The target was a NIPSNAP protein from Staphylococcaceae, with the sequence: MKVELTRFRVKPGKSKRVDDWMEYFRLNMDDIQINLDDENTFVESIFREEFYGEEYIYWYSVKSNKENESDKEPYLDPTHLRFMDECIDKTYRPEDMNAEVNMIKRDISQVMI

The starting minibinder had the sequence: MDVEAIRAKVPDPLSDAERWRLGQRIIDAIENDLGLDPDADRWVFMAFFEDNDGNEREAEVIVAQEESR

This is the structural model for those sequences.
Amino acid sequence: MKVELTRFRVKPGKSKRVDDWMEYFRLNMDDIQINLDDENTFVESIFREEFYGEEYIYWYSVKSNKENESDKEPYLDPTHLRFMDECIDKTYRPEDMNAEVNMIKRDISQVMI
Amino acid sequence: MDVEAIRAKVPDPLSDAERWRLGQRIIDAIENDLGLDPDADRWVFMAFFEDNDGNEREAEVIVAQEESR
Repeated sequence: MKVELTRFRVKPGKSKRVDDWMEYFRLNMDDIQINLDDENTFVESIFREEFYGEEYIYWYSVKSNKENESDKEPYLDPTHLRFMDECIDKTYRPEDMNAEVNMIKRDISQVMI
Repeated sequence: MDVEAIRAKVPDPLSDAERWRLGQRIIDAIENDLGLDPDADRWVFMAFFEDNDGNEREAEVIVAQEESR
């Protein structure tokens, strides 16, 4: 499996709109399940923090290492893209990090191939 | 525009950061009215995005104006 963590900076004044974005996910979980399958993704978790006057979103994902033809034909949810465009500061390049260590219970990890 | 689906064809699997940058290019293209027919069922165009190595890559984008599923 492949674990990613990406940091995005939120545009000043957009915290409320980020609230709307997170609520969109909560209300549309059936569509999210389809999106997870298309992206060969087991887990996505989204974290928010405010640090020194700036707001950040951390996007954590656990994906399969298995080669999948859909990996080269991603589906992009138009509503999701609009929220990203509204909320995410384009002048800050997202920081893409790789996991050093993944500690997952064996009975869980054996289905994350 | 009533966009129901966006699909892309990319040369290599995207990291989350790369996917975000591609998404921004797609939205910019749609909003800048690249001569797209507003009455068409489908739009197809090329979007350019930056990969994690800083190289410009190319994606074929298909935008469908279908009812939600």

All structures and binding effects described here were computed, not measured.

The mutation A5→S, in the binder's first strand, left the ranking essentially unchanged. Alanine and serine both only grazed target Y75 and P78, so the added hydroxyl apparently found no partner. The starting binder remained the parent sequence, the best so far and the basis for further mutations.

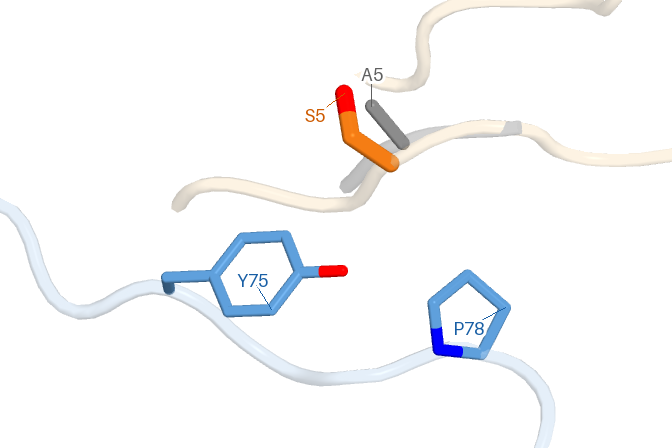
Binder A5→S beside target Y75 and P78, with the old side chain gray, the new one orange and target residues blue. Here and below, any dashes link polar atoms that lie close in one sampled model; a bond that most other predictions lack is treated as absent in the text.

With A5→Y, the design ranked far lower than the parent sequence and was discarded. It could not be placed reliably on the target, perhaps because a rigid aromatic ring did not fit beside target Y75 and P78.

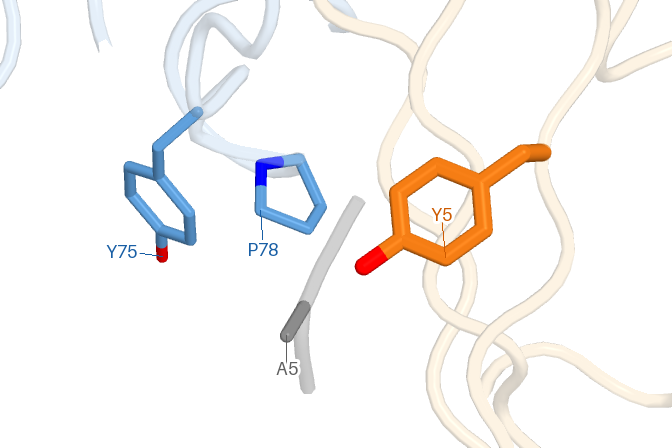
Binder A5→Y, laid onto the earlier pose, with target Y75 and P78.

Combining K9→H, D16→S and W20→F made no appreciable difference in silico, and none was retained. Binder H9 added a hydrogen bond to target E73, while F20 kept tryptophan's contacts with target F8, M84, I88 and P94. S16 gave up aspartate's bonds to target E4, S61 and K63, but also removed a negative charge near target E4 and E44. Gains and losses may have cancelled.

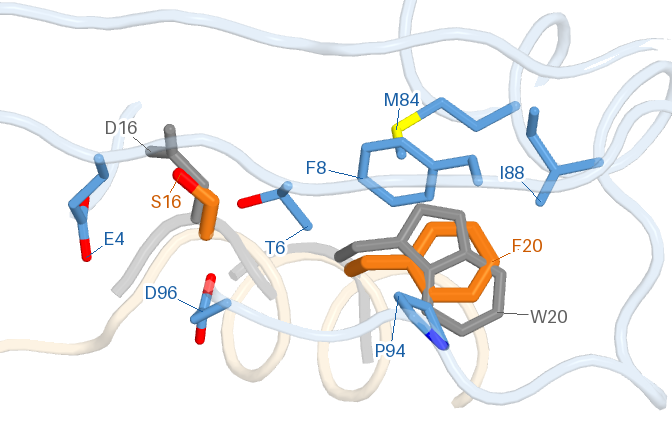
Binder W20→F and D16→S among target E4, T6, F8, M84, I88, P94 and D96.

A design carrying the loop mutations V3→M and P11→D ranked level with the parent sequence, which was kept. Methionine rested against target P78 as valine had, and position 11 stayed at the fringe of target K72. Binder P13 and R21 lost packing against target K72 and R93, respectively, without evident net cost.

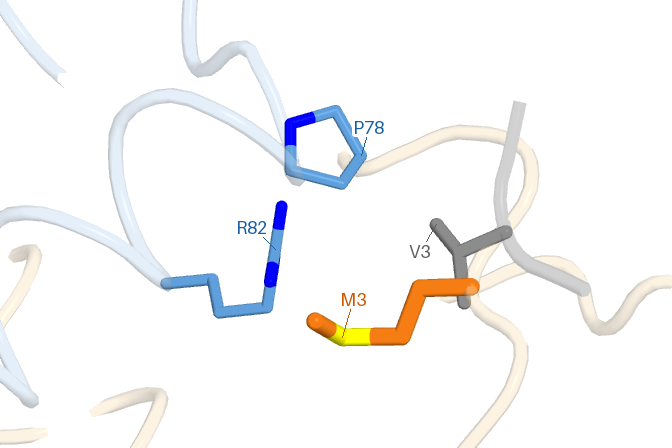
Binder V3→M near target P78 and R82.

D12→N was expected to leave binding about the same and was not adopted. This loop aspartate had only brushed target K72, and asparagine made no lasting contact, suggesting that the charge contributed little.

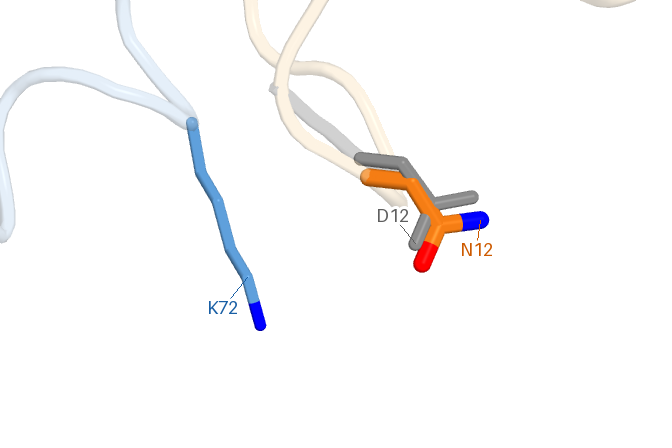
Binder D12→N with target K72.

The R7→S design matched the parent sequence in silico without replacing it. Serine lost arginine's packing against target Y75, and the backbone hydrogen bond between binder A8 and target P74 also disappeared. The contacts did not explain why these losses were tolerated.

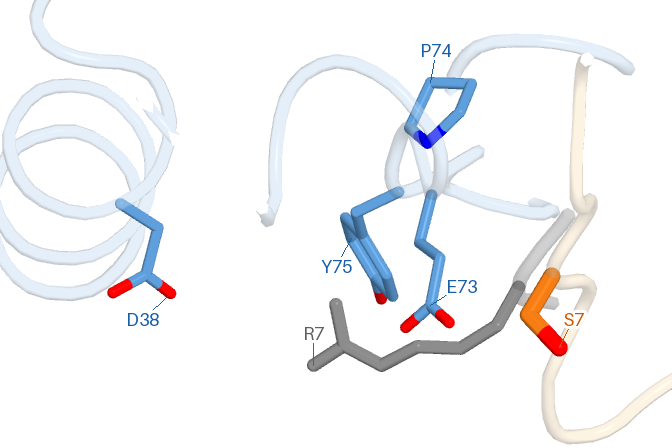
Binder R7→S with target D38, E73, P74 and Y75.

W20→Y, in the binder's first helix, outperformed the parent sequence in silico and was carried forward. Tyrosine occupied the same hydrophobic patch as tryptophan, formed by target F8, M84, I88 and P94, while binder R21 stopped leaning on target R93. A smaller ring with a polar tip may have suited the patch better, although the unchanged partners left the cause uncertain.

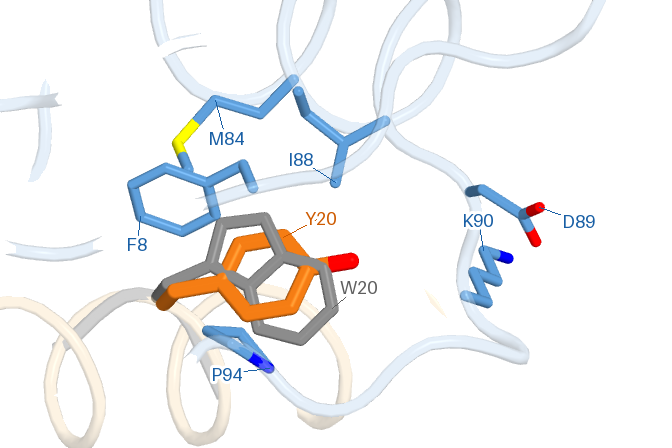
Binder W20→Y among target F8, M84, I88, D89, K90 and P94.

Together, I6→T, D16→E and A17→G were expected to give a far weaker binder and were rejected. No dependable complex was predicted. Threonine might have weakened isoleucine's hydrophobic contact with target L76 and P78, glutamate might have overreached the polar site at target S61 and K63, and glycine might have destabilized the binder helix. These effects could not be separated.

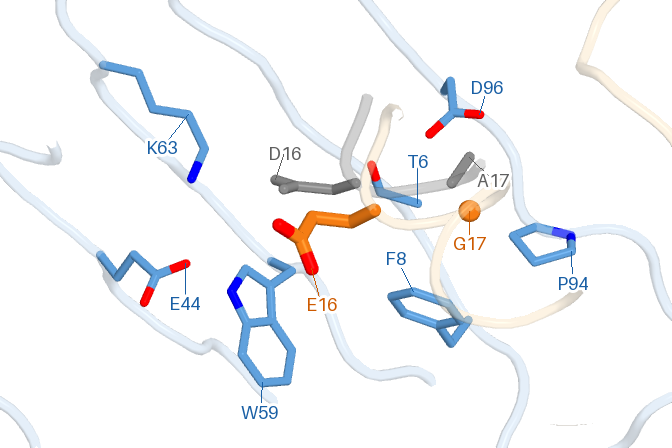
Binder D16→E and A17→G with target T6, F8, E44, W59, K63, P94 and D96.

The pair D16→N and D51→Y ranked far lower and was also dropped. Its binding mode was unresolved. Asparagine could not preserve the salt bridge to target K63, but the S16 design had lost that bridge without a net penalty. Tyrosine in the binder's second strand, where D51 had skimmed target R93, was therefore also a possible cause.

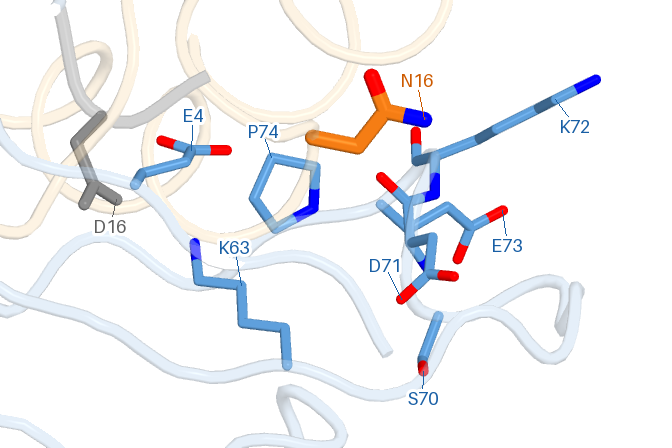
Binder D16→N, laid onto the earlier pose, with target E4, K63 and S70 to P74.

Introducing E4→K and E31→D into the binder produced a design that ranked far higher and became the parent sequence. D31 formed a salt bridge with target R82, although it remained near the like-charged target D85. Binder I27 also gained contact with target R82, and binder R69 hydrogen-bonded to target N35. Position 4 stayed marginal to target Y75 and P78. The new bridge offered the most direct explanation, but neither mutation was tested alone.

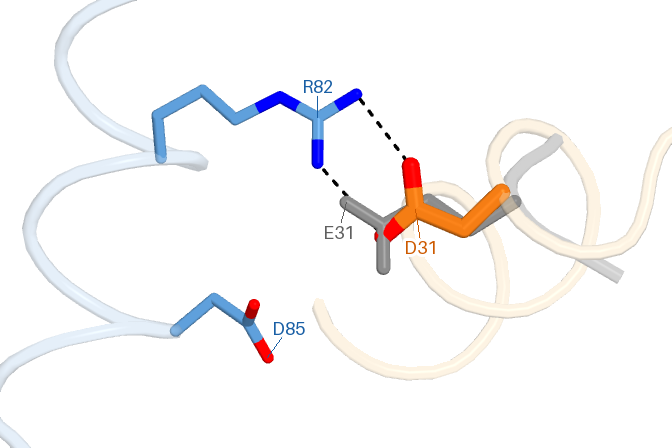
Binder E31→D with target R82 and D85.

R7→F with D31→Q underperformed severely in silico, so the parent sequence stood. Phenylalanine still lay against target Y75 but could not reproduce arginine's hydrogen bond to the backbone of target E73. Glutamine exchanged the salt bridge to target R82 for a hydrogen bond to target D85, and binder V10, P13 and I27 each lost some packing. Either mutation, or both, could have been responsible.

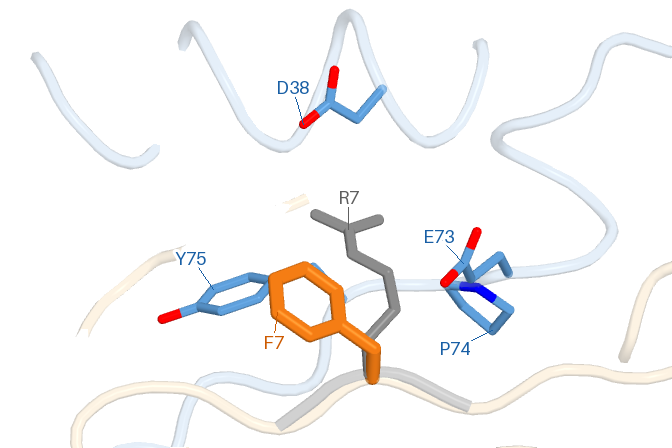
Binder R7→F with target D38, E73, P74 and Y75.

The design with A5→V and R69→S was expected to be a weaker binder and was set aside. Valine made closer contact with target Y75, whereas serine abandoned the terminal arginine's contacts with target I34, N35 and Y75. The cost could have come from the released terminus or from a branched side chain at position 5.

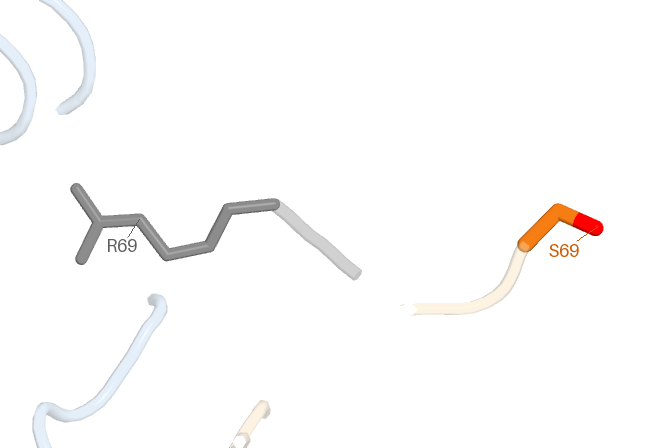
Binder R69→S, with the old binder laid onto the new pose and no target residue near enough to draw.

A17→L, Q24→M and R69→P jointly ranked higher, and all three entered the parent sequence. Leucine settled against target T6, P94 and D96, where alanine had scarcely reached the surface. Methionine kept glutamine's contact with target K90 and extended to target M84 and D85. This broader packing along the helix plausibly outweighed the loss of the terminal arginine's contacts and of the salt bridge between binder D28 and target K90, though individual contributions were unknown.

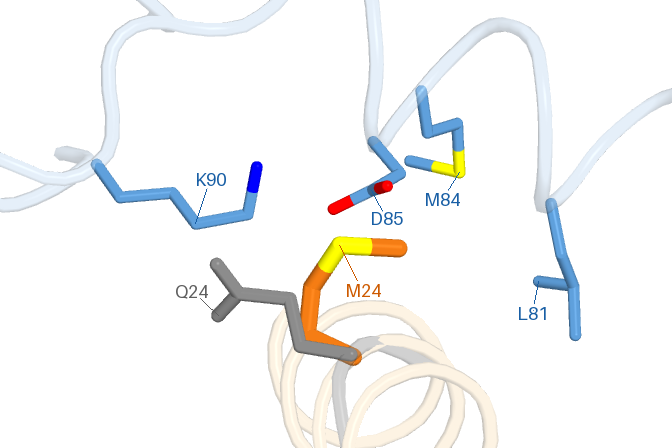
Binder Q24→M among target L81, M84, D85 and K90.

A8→L fell far below the parent sequence in rank and was not kept. Leucine preserved the backbone hydrogen bond to target P74 and added side-chain contact with target P74 and L76. However, binder V10 lost its backbone hydrogen bond and packing with target K72, and binder P13 lost contact with target D71. The extra bulk probably pried the adjoining loop away.

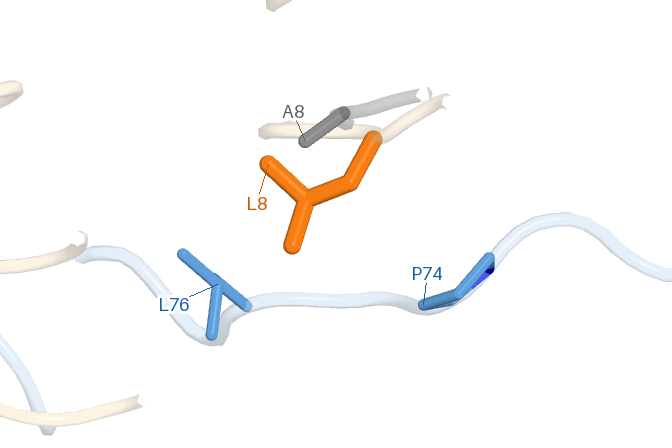
Binder A8→L beside target P74 and L76.

A much weaker binder was expected from G23→D, which was likewise rejected. Aspartate pressed against target L81, which glycine had hardly reached, while binder V10, P13 and M24 each lost some packing. A carboxylate against a hydrophobic side chain is costly to desolvate, and its bulk may also have shifted the helix.

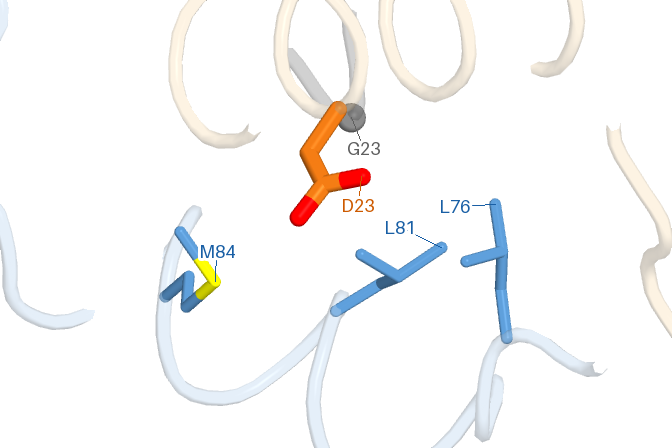
Binder G23→D with target L76, L81 and M84.

The A5→M design performed on a par with the parent sequence in silico and was not adopted. Methionine made fuller contact with target Y75 than alanine had, without evident benefit. Its flexibility may explain why it was tolerated where tyrosine was not.

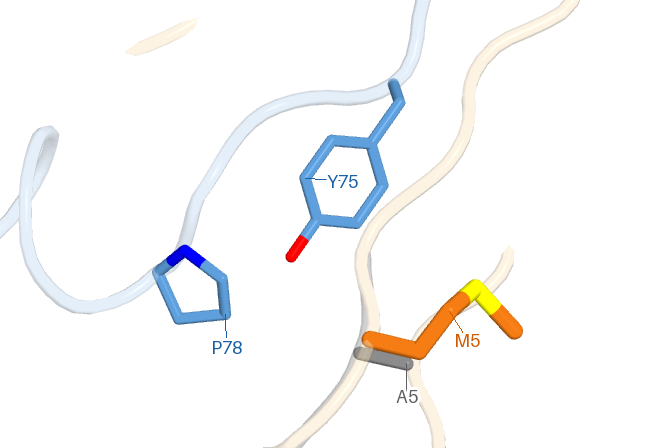
Binder A5→M beside target Y75 and P78.

The best design overall carried E4→K, A17→L, W20→Y, Q24→M, E31→D and R69→P. It ranked far higher than the starting binder, and its interface was predicted with confidence. Its sequence was: MDVKAIRAKVPDPLSDLERYRLGMRIIDAIDNDLGLDPDADRWVFMAFFEDNDGNEREAEVIVAQEESP

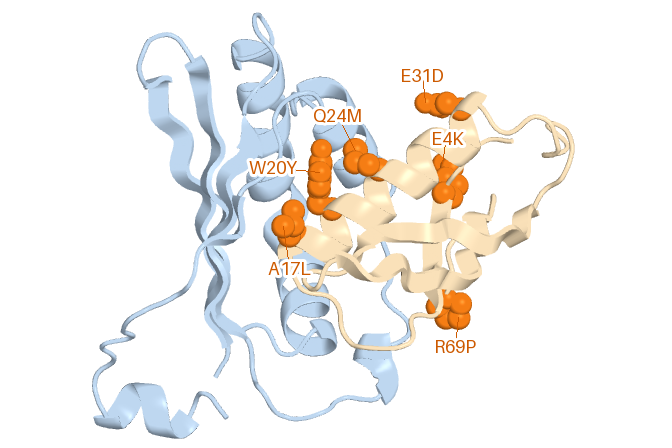
The whole final complex, with the target pale blue, the binder pale orange and side chains that differ from the start as orange spheres.

Overall, the predictions favored a binder that engaged this target through a strand and a helix. Along the strand and its adjoining loop, binder I6, A8 and V10 made backbone hydrogen bonds to target L76, P74 and K72, respectively. This arrangement favored a small side chain at position 8, whereas position 5 accepted small or flexible residues.

On the helix, the predictions favored an aromatic residue at binder position 20, preferably tyrosine, against target F8, M84, I88 and P94. Higher-ranking combinations placed longer hydrophobic side chains at positions 17 and 24, and aspartate at position 31 opposite target R82. Binder D16 and R19 supplied salt bridges to target K63 and E39, although serine was tolerated at position 16 in one combination and R19 was never varied. The clearest features to avoid were tyrosine at position 5, a bulky residue at position 8 and aspartate in place of G23. In the latter two cases, added local contact came at the expense of contacts elsewhere in the modelled interface.